# Mutating a minibinder against CD209 antigen-like protein E

Target, CD209 antigen-like protein E from Percomorphaceae (possibly a single domain): MSCYFKSTERKIWPESKADCQSRGANLVIINNKEEQEFIELNMRGESWIGLTASYKSKTGEHEWEWMDGSPLTEAFWAPGQQDPVHGFSAVCCEIKGKWTRSQSSISKTWICEKLFLTDDIRKIKISE

Starting minibinder, 63 residues: MKLDFKEFEFPDEEAAKFTKKQYESGEEVAARDSNGNKPTFSEQPIEFYKDSDGKFKARKINR

The predicted pose of the binder on its target:
């Protein structure tokens, strides 16, 4: 089960990340189409998400990485936005919900997610 | 299973308390079952309560 909450304030990406973490959450991680569609329907507006470009010293390149350190898998980029570009190291959902790379110094609303351990993770049988 | 958009059940007390805290701060809040079998309840205003079976829930208030 995940709880999602969208800010009423606007902050730059690093401050948005810090706010989520101060509440025991992270900037939202979008791993599949069902989650992306849920965000599009329920969290309207241009908002920071938990995807950032990290420099990888082993490869010498910037790579997209989620807040939990997992690599990018299924993606929902707006056209032409999928490559990391110098100076555009943060990612937001635009109003229509697709992902746009942006400067981390721009103030936007943000979406936090907290995952609660459920039957999916522990496989606890709930039927008798 | 019947979908009931009036009511959402939390997996435990921690999930309910956390969600309630964010709702009370005035932010937009939604919850989603990772299995996709339980409805998302996002209507406002919302009441958080514990039922007679000890389950932690939220429901829409018609006010």
């Amino acid at each position: 089960m995940s709880c999602y909450f969208k800010s009423t304030e606007r902050k730059i990406w690093p401050e948005s990340k810090a706010d989520c973490q101060s509440r025991g959450a992270n900037l939202v991680i979008i791993n599949n189409k069902e989650e992306q569609e849920f965000i599009e329907l329920n969290m309207r507006g241009e908002s920071w998400i938990g995807l950032t470009a990290s420099y990888k010293s082993k490869t010498g390149e910037h790579e997209w990485e989620w807040m939990d350190g997992s690599p990018l898998t299924e993606a929902f980029w707006a056209p032409g936005q999928q490559d990391p570009v110098h100076g555009f190291s943060a990612v937001c959902c635009e109003i229509k919900g697709k992902w746009t790379r942006s400067q981390s110094s721009i103030s936007k609303t943000w979406i936090c997610e907290k995952l609660f351990l459920t039957d999916d993770i522990r496989k606890i049988k709930i039927s008798e | 299973m019947k979908l009931d958009f009036k009511e959402f059940e939390f997996p435990d007390e921690e999930a309910a308390k956390f969600t309630k805290k964010q709702y009370e701060s005035g932010e937009e809040v939604a919850a989603r079952d990772s299995n996709g079998n339980k409805p998302t309840f996002s209507e406002q205003p919302i009441e958080f309560y514990k039922d007679s079976d000890g389950k932690f829930k939220a429901r829409k208030i018609n006010r």

The site centred on the target's N-terminal strand, flanked by Arg23, a helix bearing Glu34, Glu35, Phe38 and Asn42, and a strand bearing Lys114 and Phe116. The binder's first strand paired with target Ser2, Tyr4 and Lys6 through backbone hydrogen bonds. Its first helix covered target Cys3, Phe5 and Phe116, and the preceding loop met target Met1.

All structures and outcomes came from comparing computer predictions, and none was measured. A script chose the mutations, and each mutant was compared with the parent sequence, the best design up to that point. Below, residues belong to the binder unless marked as the target's.

## Ala15→Met and Phe18→Met

These two helix mutations gave a large predicted loss and were dropped. Ala15 had touched target Phe116, while Phe18 had lain among target Cys3, Phe5, Lys114 and Phe116. The mutant could not be placed reliably. Flexible methionine may have been a poor substitute for a flat ring, or too long for position 15.

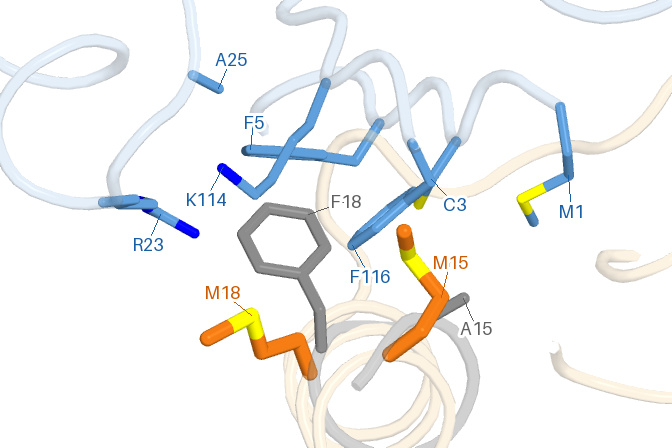
Ala15→Met and Phe18→Met overlaid on the parent pose near target Cys3, Phe5 and Phe116, with old side chains gray, new ones orange and target residues blue. In every panel, a dashed line is a polar contact in that particular model; some don't hold up in repeat predictions, and the text doesn't count them.

## Phe8→Leu and Glu28→Trp

The mutant ranked far worse, so the parent sequence stood. Loop residue Phe8 had rested against target Met1, and strand residue Glu28 had paired with target Lys6. No dependable binding geometry emerged. Tryptophan removed a negative charge beside that lysine and added bulk, though the smaller leucine could also have been responsible.

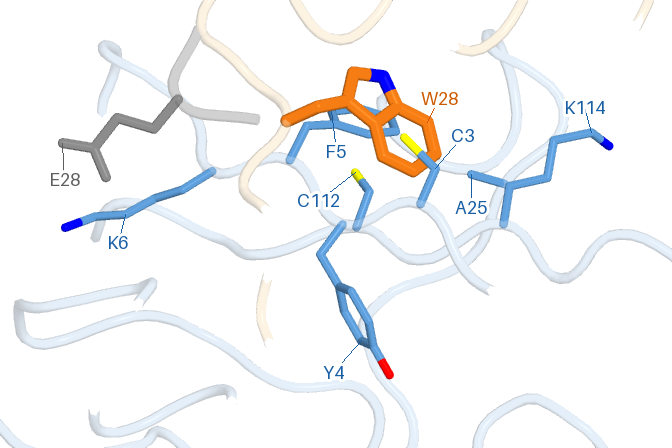
Glu28→Trp overlaid on the parent pose, with target Tyr4, Phe5 and Lys6.

## Glu27→Leu and Thr40→Asn

This pair of loop mutations produced a large predicted gain and was carried forward. Glu27 had touched target Ser7 and formed a salt bridge with target Arg23; Leu27 instead leaned against target Phe5. Thr40 had lacked a steady partner, whereas Asn40 hydrogen-bonded to target Asn42. Ala15 and Asp33 also picked up target Met1. The new nonpolar contact and amide pairing plausibly outweighed the lost salt bridge, but their shares were not separated.

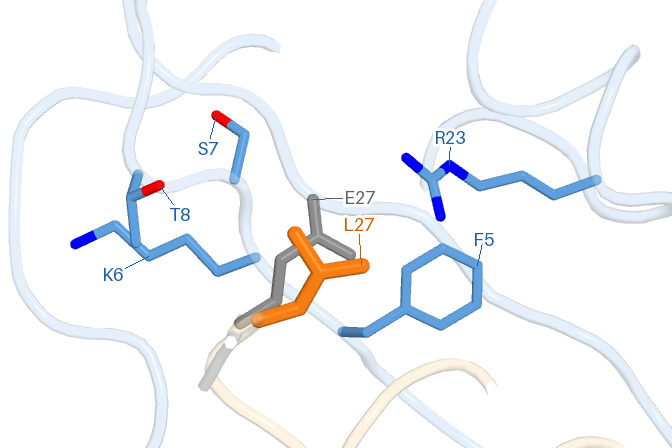
Glu27→Leu, with target Phe5, Ser7 and Arg23.

## Phe10→Arg and Arg32→Trp

The mutant underperformed badly in silico and was discarded. Loop residue Phe10 had contacted target Met1. Strand residue Arg32 had paired with the backbone of target Ser2, hydrogen-bonded to target Tyr4 and lain along target Glu35 and Phe38. The new complex was too uncertain to interpret, but the mutations put charge at a nonpolar contact and removed it near an acidic residue.

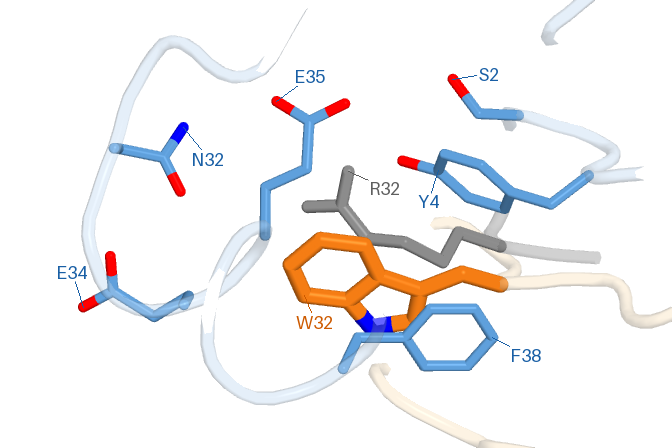
Arg32→Trp, with target Tyr4, Glu34, Glu35 and Phe38.

## Phe18→Ile and Arg32→Ala

Together these were predicted to weaken binding greatly, and neither was kept. No trustworthy complex was obtained. Branched isoleucine probably could not span the patch from target Cys3 to Phe116 as the ring had, and alanine lacked arginine's reach toward target Glu35 and Phe38.

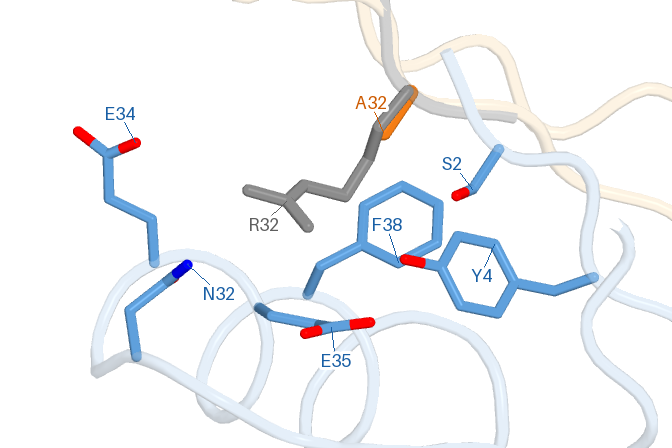
Arg32→Ala, with target Tyr4, Glu35 and Phe38.

## Gly26→His and Ala31→Met

A large predicted loss ruled this mutant out. In the loop, His26 only grazed target Thr8, as glycine had. On the strand, Met31 turned alanine's marginal contacts into firm ones with target Met1 and Cys3, but Phe10 and Ala15 lost target Met1. Methionine may have displaced its neighbours, or the loop may have needed glycine's flexibility.

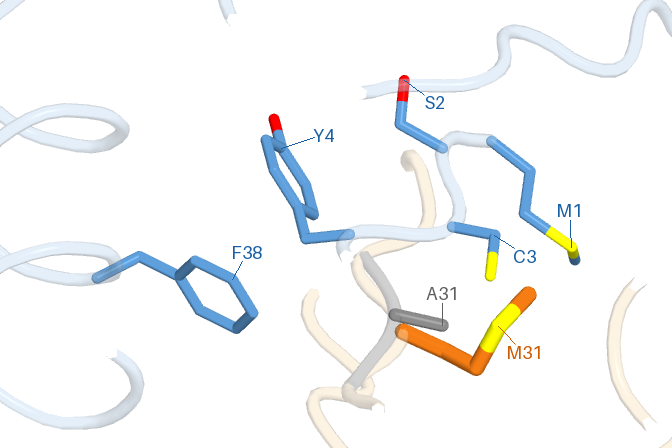
Ala31→Met, with target Met1, Ser2 and Cys3.

## Gln22→Lys and Arg32→His

This mutant ranked far below the parent sequence, which was retained. In the helix, Lys22 still touched target Phe5, but replaced glutamine's hydrogen bond to target Arg23 with a nearby, probably repulsive, positive charge. The shorter His32 kept the backbone pairing and target Phe38 and met target Glu34, yet lost target Tyr4 and Glu35.

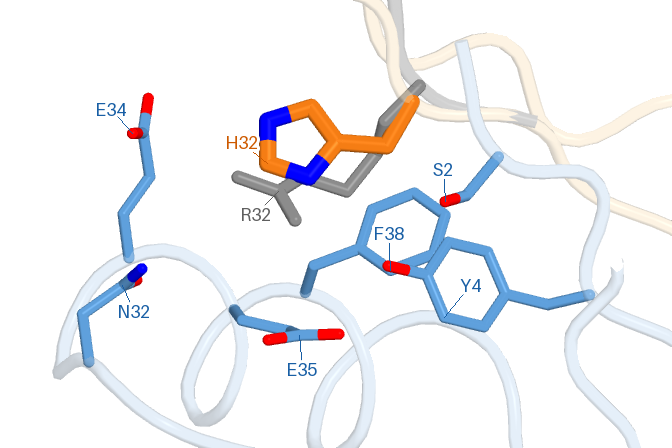
Arg32→His, with target Tyr4, Glu34, Glu35 and Phe38.

## Ser25→Glu and Arg63→Gln

The mutant ranked better and became the parent sequence. Helix residue Ser25 had only brushed target Arg23, whereas the longer, acidic Glu25 formed a salt bridge with it. Leu27 also gained target Ser7. Position 63, at the C-terminus, had no steady contact before or after, making the salt bridge the likelier cause, although it was not tested alone.

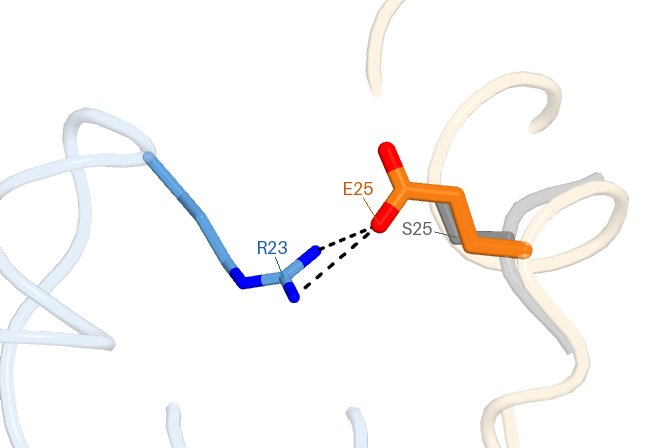
Ser25→Glu, with target Arg23.

## Gln22→Leu and Lys38→Glu

These mutations were predicted to strengthen binding, and both were adopted. Leu22 stayed against target Phe5 but gave up the hydrogen bond to target Arg23. Loop residue Glu38 kept target Phe38 while losing lysine's salt bridge with target Glu34. Ala31 gained target Met1, Leu27 lost target Phe5, and Arg32 lost polar bonds to target Tyr4 and Glu34. Leucine may have suited the aromatic surface better than an amide, but the contacts did not readily explain the gain.

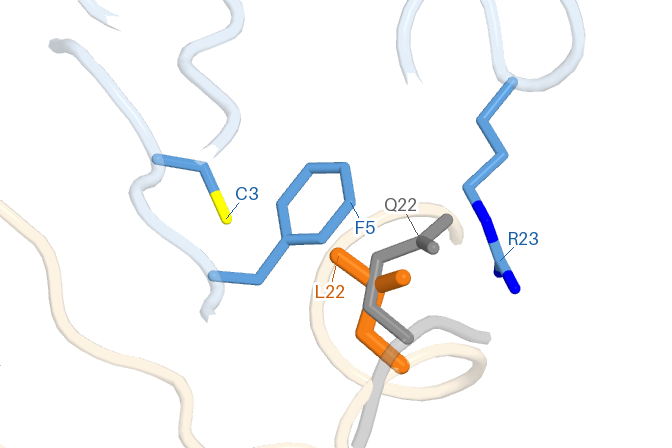
Gln22→Leu, with target Cys3, Phe5 and Arg23.

## Ala30→Ile and Glu38→Leu

The outcome was a large predicted loss, leaving the parent sequence unchanged. Strand residue Ala30 had paired with target Tyr4 and touched target Phe38. Ile30 did both and also reached target Asn42 and Met43, while Leu38 kept glutamate's contact with target Phe38. Phe18 gained target Arg23, but Thr19 lost target Cys3 and Glu28 lost its side-chain contact and salt bridge with target Lys6. Extra bulk at position 30 may have nudged the binder out of place.

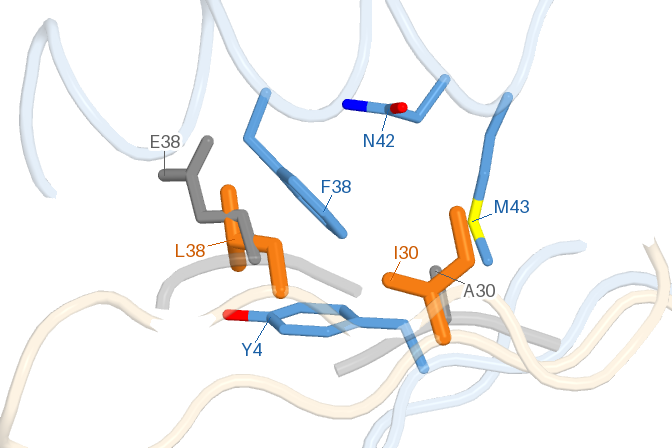
Ala30→Ile and Glu38→Leu, with target Tyr4, Phe38, Asn42 and Met43.

## Phe10→Ala and Ala30→Phe

This exchange ranked much worse and was rejected. The binder's position became uncertain. Alanine removed the ring that had met target Met1, and phenylalanine brought a ring beside target Tyr4 and Phe38, where there may have been little room.

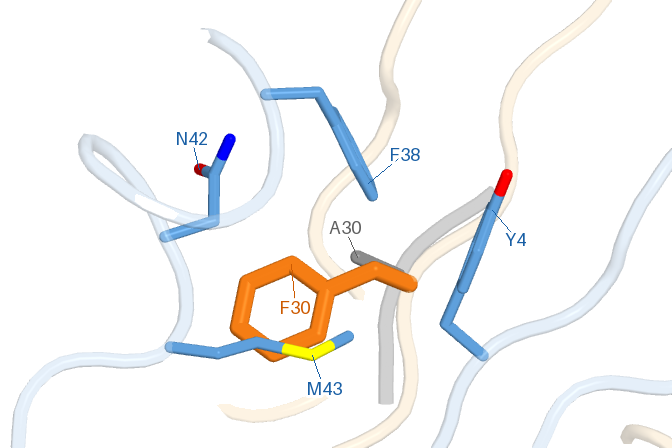
Ala30→Phe, with target Tyr4, Phe38 and Met43.

## Ala30→Leu and Ala31→Phe

Enlarging both strand residues was predicted to weaken binding sharply, so both alanines stayed. Leu30 kept its backbone pairing but traded target Phe38 for target Asn42 and Met43. Phe31 extended beyond target Met1 to target Cys3 and Phe116. Lys2, Glu14 and Phe18 found new partners, yet Phe10 and Ala15 lost target Met1, and Thr19 lost target Cys3. The added bulk apparently disturbed the existing fit.

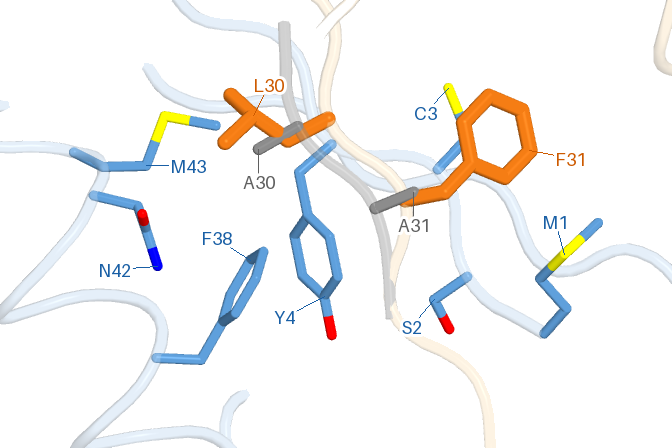
Ala30→Leu and Ala31→Phe, with target Met1, Cys3, Phe38 and Met43.

## Glu14→Met and Arg32→Pro

The mutant fell far short of the parent sequence in silico and was set aside. Helix residue Glu14 had touched target Phe116, but no credible complex showed what methionine did there. Proline lacks a backbone amide hydrogen and fits strands poorly, so it probably disrupted pairing with target Ser2.

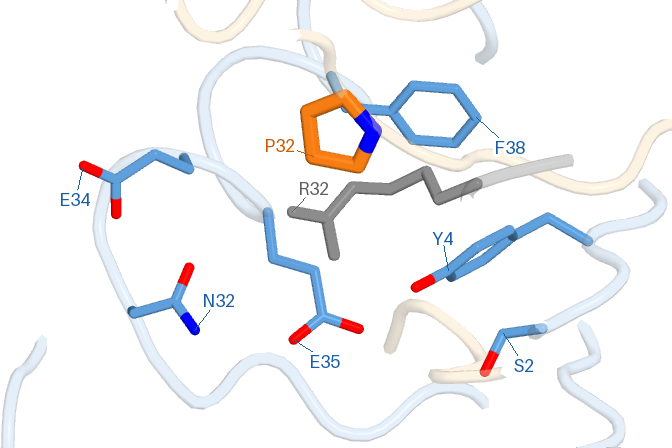
Arg32→Pro overlaid on the parent pose, with target Ser2, Tyr4 and Phe38.

## Phe10→Met and Glu25→Tyr

These mutations brought a large predicted loss and went no further. The mutant's docking was unresolved. Neutral tyrosine could not reproduce the salt bridge with target Arg23, and methionine offered target Met1 a flexible chain in place of a broad ring.

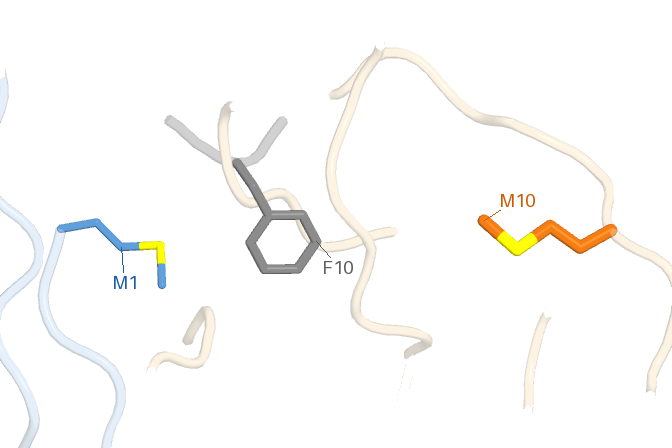
Phe10→Met overlaid on the parent pose, with target Met1.

## Phe18→Tyr and Asp33→Ile

The pair ranked far worse and was not retained. Tyr18 kept phenylalanine's partners and added a hydrogen bond to the backbone of target Arg23. Loop residue Ile33 touched target Met1, as aspartate had. However, the binder shifted and Ala31 lost target Met1. Accommodating the hydroxyl may have moved the helix, though isoleucine's role remained open.

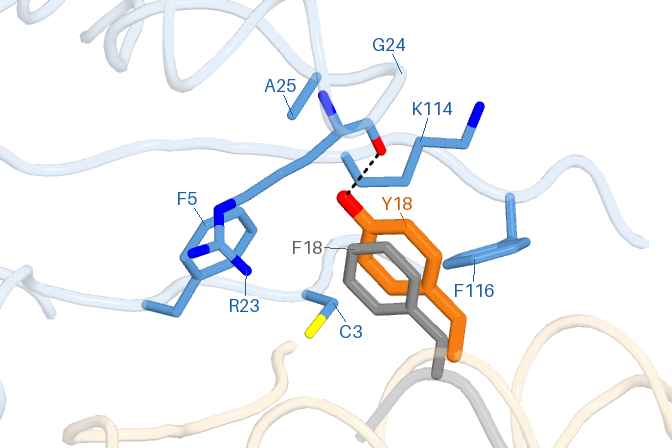
Phe18→Tyr, with target Cys3, Phe5, Arg23 and Phe116.

## Ala15→Val and Ala31→Leu

This mutant ranked about level with the parent sequence and did not replace it. Val15 kept target Met1 and Phe116, while Leu31 added target Cys3 and Ile121 to its contact with target Met1. Binder residues Asp4 and Phe5 hydrogen-bonded to target Ser127, and the latter also met target Ile124. Meanwhile, Phe8 and Phe10 lost target Met1, and Thr19 lost target Cys3. Gains and losses seemed to cancel.

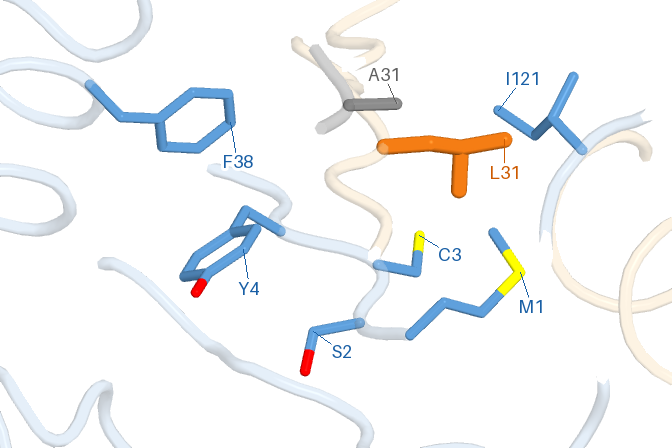
Ala31→Leu, with target Met1, Cys3 and Ile121.

## Glu28→Ala and Arg32→Gly

Trimming these strand residues caused a large predicted loss, and both were restored. The backbone hydrogen bonds survived, but Ala28 lost the salt bridge with target Lys6, and Gly32 lost target Tyr4, Glu35 and Phe38. Ala31 and Asp33 also left target Met1. Strand pairing evidently needed side-chain support.

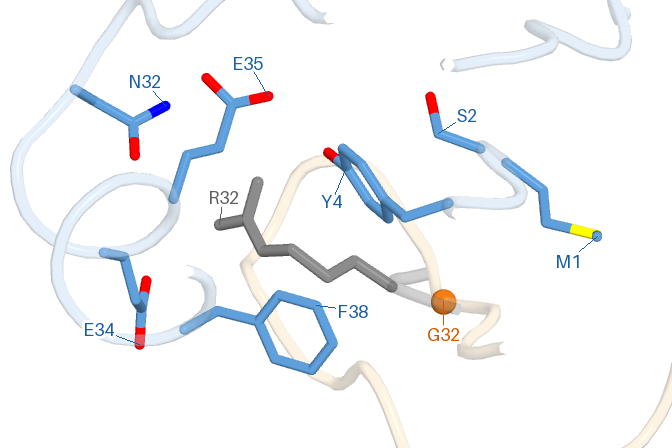
Arg32→Gly, with target Ser2, Tyr4, Glu35 and Phe38.

## Phe10→Leu and Leu27→Ala

The mutant underperformed by a wide margin in silico, and the parent sequence stood. Leu10 still touched target Met1. Leu27 had by then only skimmed the target, and Ala27 slipped away from target Ser7 and Arg23. Ala15 lost target Met1 and Thr19 lost target Cys3, suggesting that one or both larger residues had helped seat the helix.

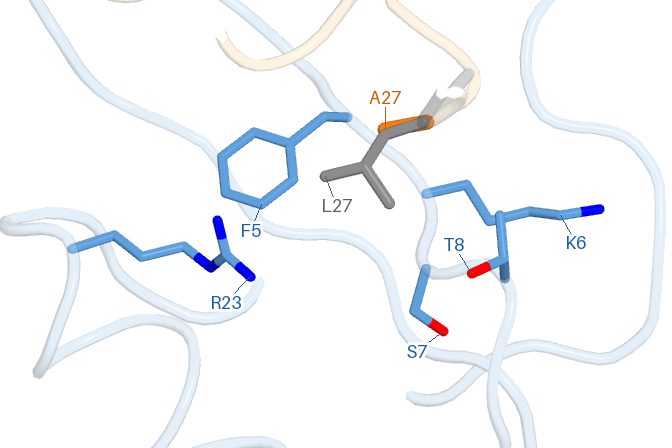
Leu27→Ala, with target Phe5, Ser7 and Arg23.

## The best design

Final sequence: MKLDFKEFEFPDEEAAKFTKKLYEEGLEVAARDSNGNEPNFSEQPIEFYKDSDGKFKARKINQ

This design carried Gln22→Leu, Ser25→Glu, Glu27→Leu, Lys38→Glu, Thr40→Asn and Arg63→Gln. It ranked far better than the start, and its interface was predicted with confidence.

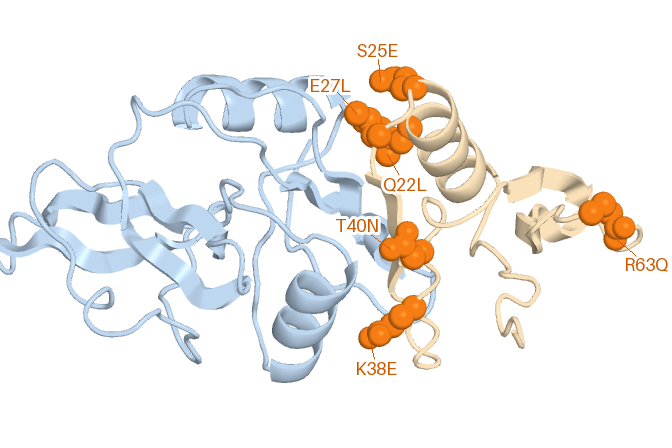
The whole final complex, with the target pale blue, the binder pale orange and side chains differing from the start as orange spheres.

## What the target wants

Mutations came in pairs, so preferences at single positions are inferences. The predictions favored a binder strand paired with target Ser2, Tyr4 and Lys6, supported by acidic Glu28 beside target Lys6, small Ala30 against target Phe38, and long Arg32 across target Tyr4, Glu35 and Phe38.

They also favored nonpolar cover for the target's N-terminal strand: Phe8 and Phe10 at target Met1, Phe18 between target Cys3, Phe5 and Phe116, and Leu22 on target Phe5. Around the rim, the better designs had acidic Glu25 facing target Arg23, the Asn40 amide facing target Asn42, and leucine at 27. Glu38 accompanied a predicted gain for unclear reasons.

The predictions argued against replacing Phe10, Phe18 or Arg32, enlarging Ala30, removing the charge at 28, or placing a positive charge near target Arg23. Larger residues at 31 at best broke even, adding contacts while their neighbours lost others.